The target is an ANTAR domain-containing protein from Myxococcia.

Target sequence: MTPSDPEKTYDRELGVVEALTAVAQQCPHAGIRSHAETALARLAEGGPEVLPQQAFLVLSTIAGWRGERAQQVKRSLRAFLDKHGGAART

Starting minibinder: SEADYLLKLLRSGNTEELKKEIKELAEKYEKKAKKLKKKKKDDDDDEIADGIEKAIAVFAKHLIKLAKSGNEKLFKNAFESFETFVKGYLD

This is the structural model for those sequences.
């Protein structure tokens, strides 16, 4: 599925899985993409205690990623962590 | 492996040595990140590179907190995340 370039808007808040997927597909650094893919695999395998940890760690890797997509992703991950910020706050 | 060694320190309660090892790894990779930043500053994603140094520090702080709490599952996951991140970035 290909997103439409002329209709891209970055105001919508993404779900945490959608935000992590955007990192895995669109961040220019391979290490960051690989880490996001690993985080997604851990979510698919199950432990809910690792989700806030993985979101926190991925968010920490993308501080220097710029652009409207990056800002959307960062806002979405921060919003998730504000609501569910378990292990990342300890 | 490094992960096996660090988990051994965690399981044995050798928290001070574990913290030392984490800090040394963080310093090693922060230096590598600075070298890559200098090589690529003109044409590459310099601000992502700056964020990488900060991310390494965040990983290290997180690992140290987990070393103190003794949570093996979260520690292993965080260390694997750290390895995936630094090796994919600094390869």
């Amino acid at each position: 599925m290909t997103p439409s370039d002329p209709e891209k808007t970055y105001d919508r808040e993404l779900g945490v899985v959608e935000a992590l997927t955007a990192v895995a597909q669109q961040c220019p650094h391979a290490g960051i993409r690989s880490h996001a893919e690993t985080a997604l695999a851990r979510l698919a395998e199950g432990g809910p205690e690792v989700l806030p940890q993985q979101a926190f760690l991925v968010l920490s890797t993308i501080a220097g990623w710029r652009g409207e997509r990056a800002q959307q992703v960062k806002r979405s991950l921060r919003a998730f962590l504000d609501k569910h910020g378990g292990a990342a706050r300890t | 492996s490094e992960a096996d060694y660090l988990l051994k320190l965690l399981r044995s309660g050798n928290t001070e040595e574990l913290k030392k090892e984490i800090k040394e790894l963080a310093e090693k990779y922060e230096k590598k990140a600075k070298k890559l930043k200098k090589k690529k500053k003109d044409d590459d994603d310099d601000e992502i590179a700056d964020g990488i140094e900060k991310a390494i520090a965040v990983f290290a702080k997180h690992l140290i907190k987990l070393a103190k709490s003794g949570n093996e599952k979260l520690f292993k996951n965080a260390f694997e995340s750290f390895e995936t991140f630094v090796k994919g970035y600094l390869d």

All structures and binding effects described here are computed rather than measured.

What happens if binder Ile48, which touches target Pro28, His29, Gly64 and Trp65, is swapped to Leu?

Prediction: Computed binding is about the same, and Ile48 stays. Leu reaches only His29, and binder residues 47, 52 and 89 also lose packing. The contacts do not explain why this costs so little.

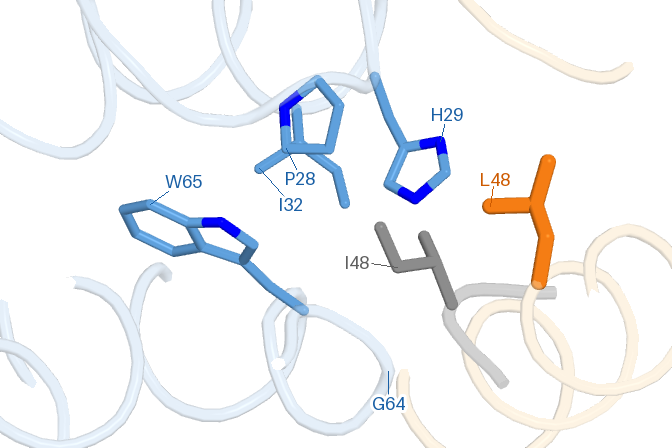
Ile48 to Leu, with the old side chain gray, the new one orange, and target Pro28, His29, Ile32, Gly64 and Trp65 blue. Only one of the repeated predictions is pictured each time, with dashes for its possible hydrogen bonds; the description keeps to bonds found in a majority of the models.

Binder Phe59 rests against target His35, Leu57 and Thr61. How does Phe59 to His fare?

Prediction: The variant is predicted to bind more tightly and becomes the best design so far. His59 stays against Leu57 and hydrogen-bonds to His35. That polar pairing probably outweighs the packing lost, including that of binder Ile52 against target Ile32.

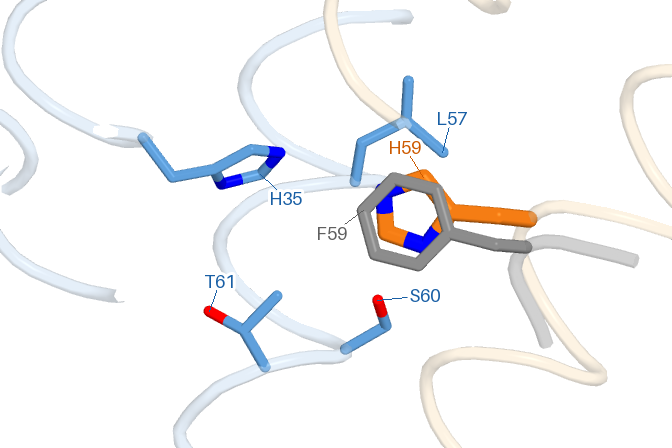
Phe59 to His, with target His35, Leu57, Ser60 and Thr61.

Binder Leu74 lies against target Glu49, Val50 and Gln53, and its backbone hydrogen-bonds to Gln53. What does Leu74 to Gln do?

Prediction: Computed binding drops sharply, so Leu74 remains. Gln keeps only the backbone bond. Binder His62 also leaves target Phe56, while binder Thr84 gains target Thr38. In this background, the combined packing losses may be responsible.

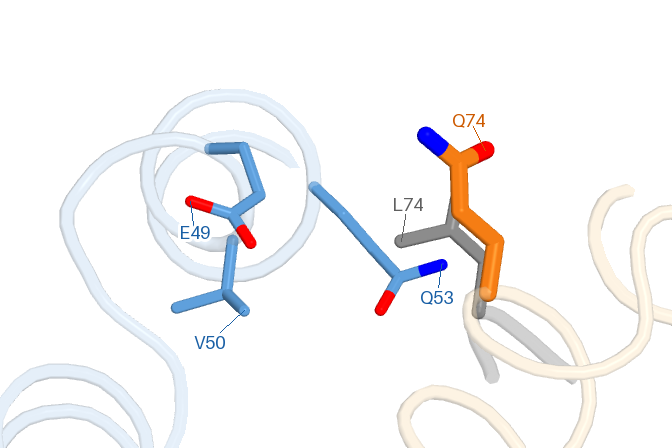
Leu74 to Gln, with target Glu49, Val50 and Gln53.

Binder Thr84 only grazes target Ser34, His35, Thr38 and Arg42. What follows from Thr84 to Ile?

Prediction: The calculation shows no clear preference, and Thr84 stays. Ile settles against Ser34 and Thr38, and the backbone of binder Asn77 bonds to target Arg42, but these additions bring no evident gain here.

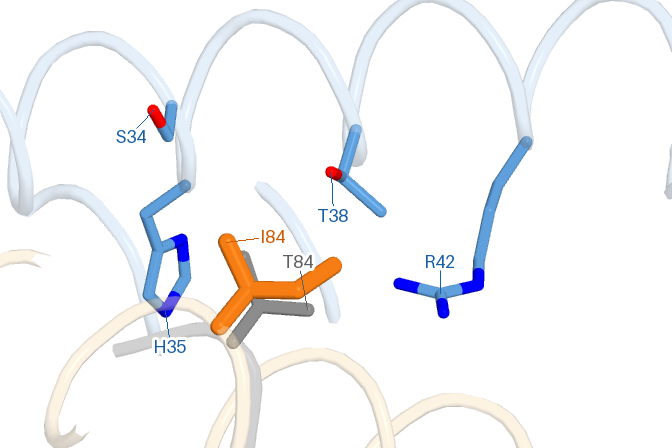
Thr84 to Ile, with target Ser34, His35, Thr38 and Arg42.

What about Leu74 to Lys, at the binder position facing target Glu49, Val50 and Gln53?

Prediction: This swap is expected to hurt and is dropped. Lys retains the backbone bond to Gln53 but forms no salt bridge with Glu49. Losing the Leu packing probably matters more here than the contact binder Thr84 gains with target Ser34.

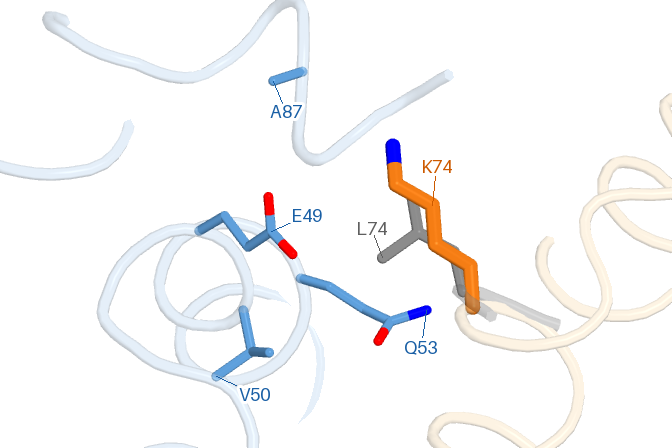
Leu74 to Lys, with target Glu49, Val50, Gln53 and Ala87.

Binder Ala78 makes only faint contact with target Gln53 and Leu57. What is the effect of Ala78 to Asn?

Prediction: The calculation strongly disfavors it, and Ala78 is retained. No reliable bound arrangement emerges, so there are no new contacts to interpret. Possibly a larger, polar side chain cannot fit where the methyl group sits.

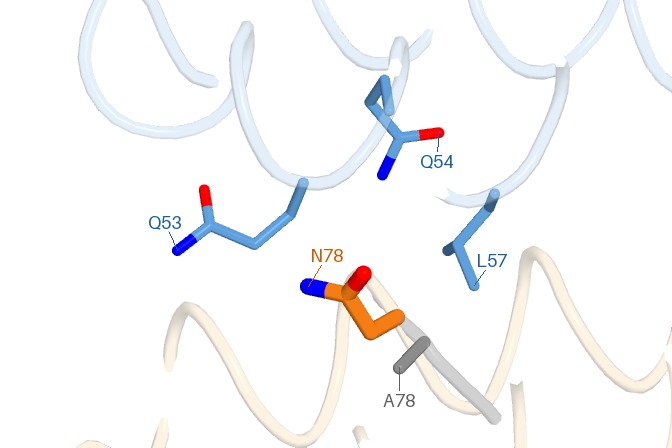
Ala78 to Asn, with target Gln53, Gln54 and Leu57.

Binder Glu47 lies along target Arg66 and forms a salt bridge with it. How does Glu47 to Gln compare?

Prediction: Computed binding holds roughly steady, and the swap is not adopted. Neutral Gln still touches Arg66 but loses the salt bridge, suggesting that the charge pair contributes little.

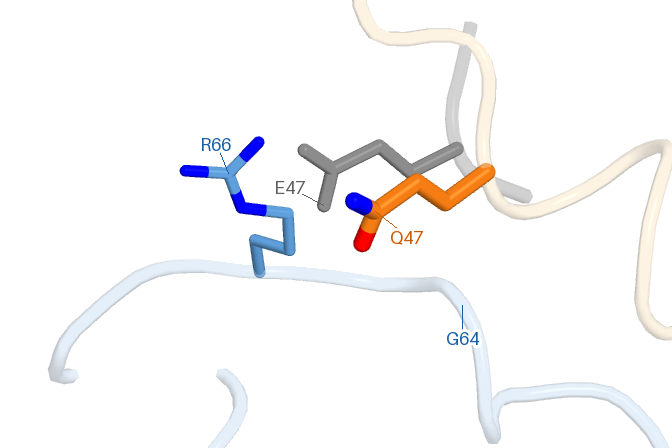
Glu47 to Gln, with target Gly64 and Arg66.

And Glu47 to Ile, which replaces the binder's charged partner for target Arg66 with a hydrocarbon?

Prediction: Again little change is expected, so Glu47 stays. Ile has no lasting contact with the target, which suggests that even the packing against Arg66 is dispensable.

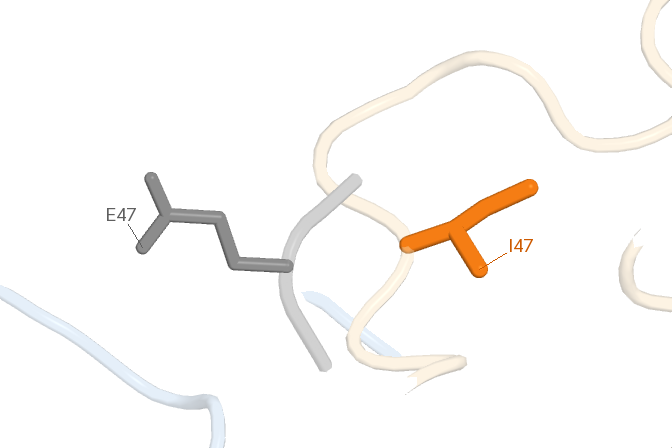
Glu47 to Ile, with the old binder laid onto the new pose and no target residue near enough to draw.

Binder Ala55, in the third helix, sits against target Thr61. What comes of Ala55 to Gln?

Prediction: The variant is predicted to bind much more weakly and is set aside. Gln touches target Ser60 and Thr61 and bonds to the Thr61 backbone. However, binder His59 loses its bond to target His35, and binder Ile48 leaves target Gly64. The added bulk probably disturbs the surrounding fit.

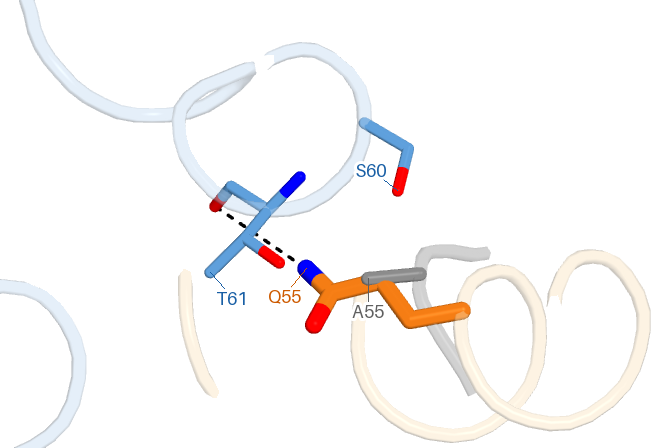
Ala55 to Gln, with target Ser60 and Thr61.

Binder His62 hydrogen-bonds to target Gln53 and nestles against Gln53, Phe56 and Leu57. What does His62 to Leu change?

Prediction: Computed binding goes down, so His62 is kept. Leu touches Gln53 and Leu57 but loses the hydrogen bond and Phe56, while binder Leu74 loses packing against target Glu49 and Gln53. This site seems to suit a ring that can both pack and bond.

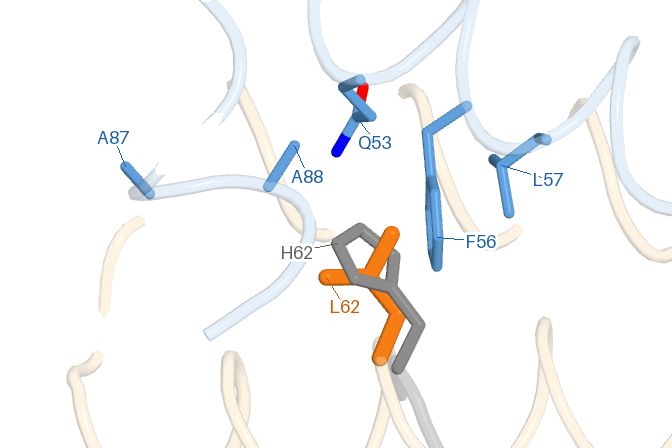
His62 to Leu, with target Gln53, Phe56, Leu57, Ala87 and Ala88.

Near the binder's C-terminus, Tyr89 leans on target His29. How does Tyr89 to Gln turn out?

Prediction: The swap is expected to help, and it joins His59 in the best design so far. Gln contacts target Gly31 instead and hydrogen-bonds to its backbone. Glycine leaves its backbone accessible, which plausibly suits a slender amide side chain.

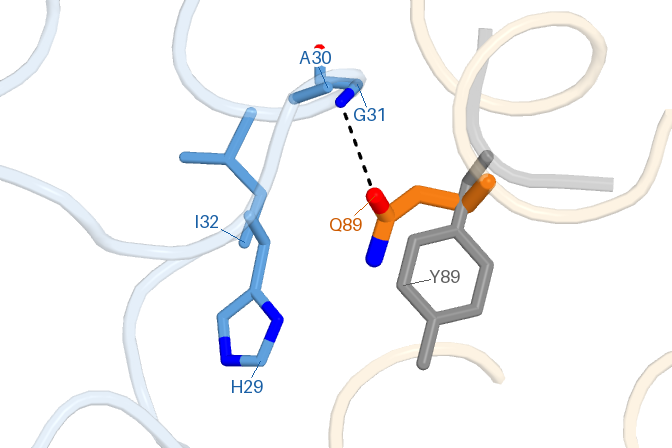
Tyr89 to Gln, with target His29, Ala30, Gly31 and Ile32.

With Gln89 in place, binder Leu74 still touches target Glu49, Val50 and Gln53. What does Leu74 to Gln do in this design?

Prediction: Computed binding is essentially unchanged, and Leu74 stays. Gln again keeps only the backbone bond to Gln53, but this time binder His62 does not lose target Phe56. The earlier penalty may therefore depend on the wider interface as well as on local packing.

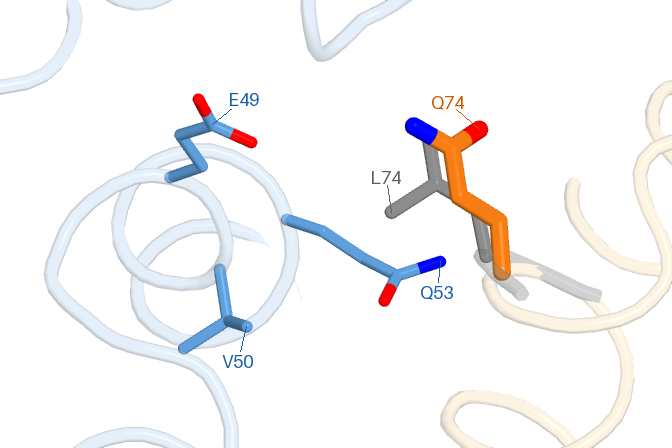
Leu74 to Gln in the Gln89 design, with target Glu49, Val50 and Gln53.

Binder Leu66 just brushes target Gln53. What results from Leu66 to Tyr?

Prediction: Far weaker binding is predicted, and the swap is discarded. Tyr presses against Gln53, and hydrogen bonds appear from binder Lys65 to the backbone of target Ala87 and from binder Thr84 to target Thr38. Yet binder His62 loses its bond and packing with Gln53, so the large ring probably displaces a more valuable partner.

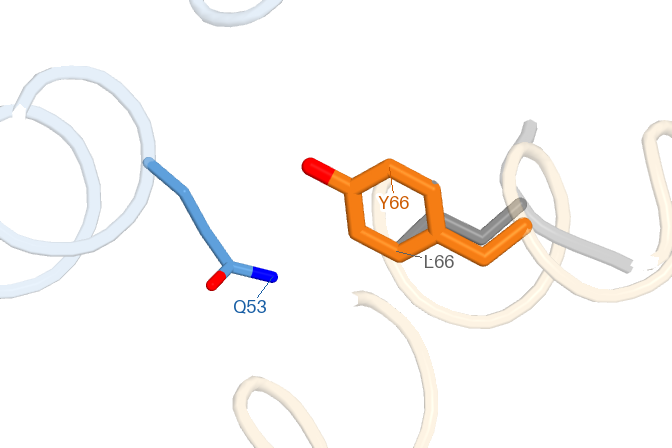
Leu66 to Tyr, with target Gln53.

In the best design so far, binder Thr84 rests on target Ser34 and His35. How does Thr84 to Ile fare here?

Prediction: Computed binding goes up, and Ile84 is carried forward. It covers target Ser34, His35 and Thr38, while binder Leu66 gains target Thr90 and the backbone of binder Asn77 bonds to target Arg42. Unlike before, Ile also reaches His35, and this fuller packing may explain the different outcome.

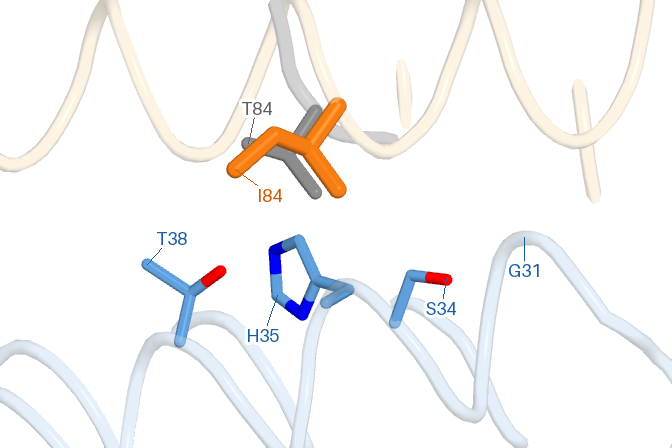
Thr84 to Ile in the Gln89 design, with target Gly31, Ser34, His35 and Thr38.

Binder His59 hydrogen-bonds to target His35 and touches both His35 and Leu57. What happens with His59 to Asn?

Prediction: The variant is predicted to bind more weakly, so His59 remains. Asn bonds to target Ser60 instead, binder Ser81 loses its bond to target Gln54, and binder Leu66 leaves target Thr90. Polarity alone seems insufficient, since His offers a bond to His35 that neither Asn nor Phe makes.

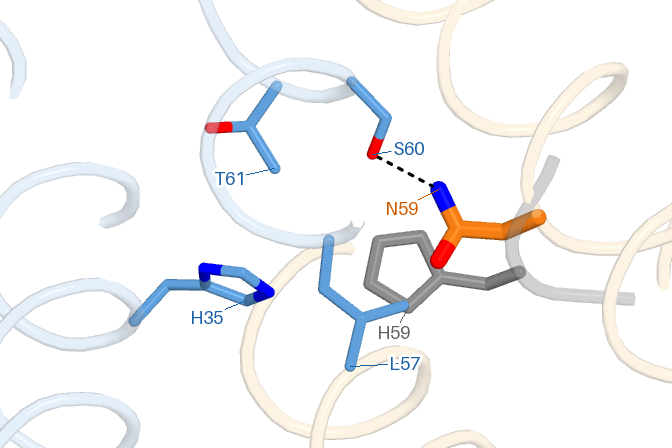
His59 to Asn, with target His35, Leu57, Ser60 and Thr61.

What does Ala55 to Ile do where the binder meets target Thr61?

Prediction: It is disfavored by the calculation, and Ala55 stays. Ile still touches only Thr61, and binder Leu66 loses target Thr90. With both polar Gln and nonpolar Ile disfavored, size is the likely problem.

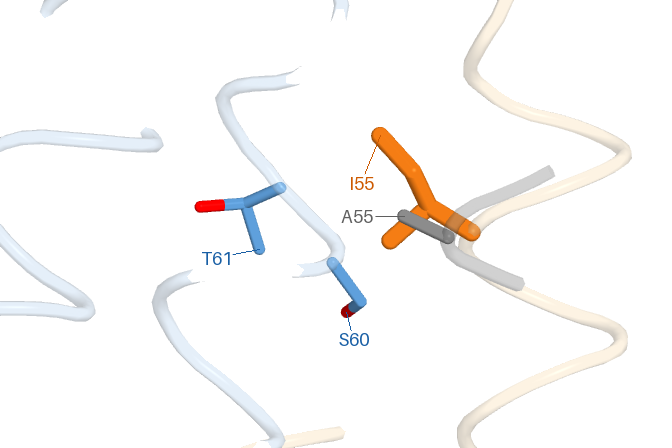
Ala55 to Ile, with target Ser60 and Thr61.

Binder Asn77 touches target Arg42, bonds to it through both backbone and side chain, and also bonds to target Glu45. How does Asn77 to Gln compare?

Prediction: The two are expected to bind about equally, and Asn77 is kept. Gln preserves the backbone bond and packing with Arg42, but the side-chain bonds disappear, as does the contact of binder Leu66 with target Thr90. These interactions may add little.

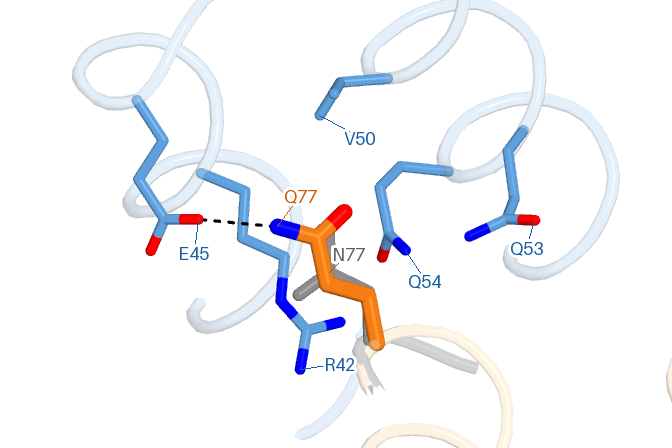
Asn77 to Gln, with target Arg42, Glu45, Val50, Gln53 and Gln54.

The best design overall combines Phe59 to His, Tyr89 to Gln and Thr84 to Ile. It is predicted to bind far more tightly than the start, and its interface is modelled with confidence.

Final sequence: SEADYLLKLLRSGNTEELKKEIKELAEKYEKKAKKLKKKKKDDDDDEIADGIEKAIAVHAKHLIKLAKSGNEKLFKNAFESFEIFVKGQLD

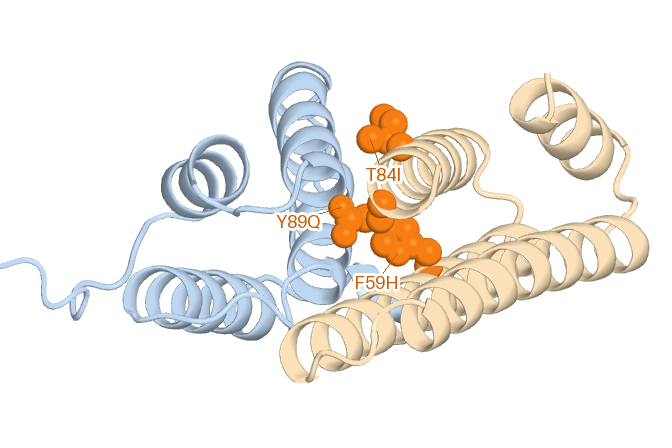
The final complex, with the target pale blue, the binder pale orange, and the changed side chains His59, Ile84 and Gln89 as orange spheres.

Against this target, the predictions favor a binder whose third and fourth helices combine close packing with well-placed hydrogen bonds. They prefer His at binder positions 59 and 62, bonding to target His35 and Gln53 respectively while both touch Leu57. Gln is favored at 89, beside the backbone of target Gly31, and in that background Ile is favored at 84, across target Ser34, His35 and Thr38. Leu is the safest choice tried at 74, although the cost of Gln depends on context. Binder Val58, Glu80, Ser81 and Phe85 also line the interface, but no swap tests them.

The calculation tolerates the swaps tried at binder positions 47, 48 and 77. It disfavors enlarging Ala55 or Ala78, Tyr at 66, and Lys at 74. Above all, it favors preserving the hydrogen bonds of the binder's histidines, since every variant that loses one is predicted to bind more weakly, whatever contacts it gains.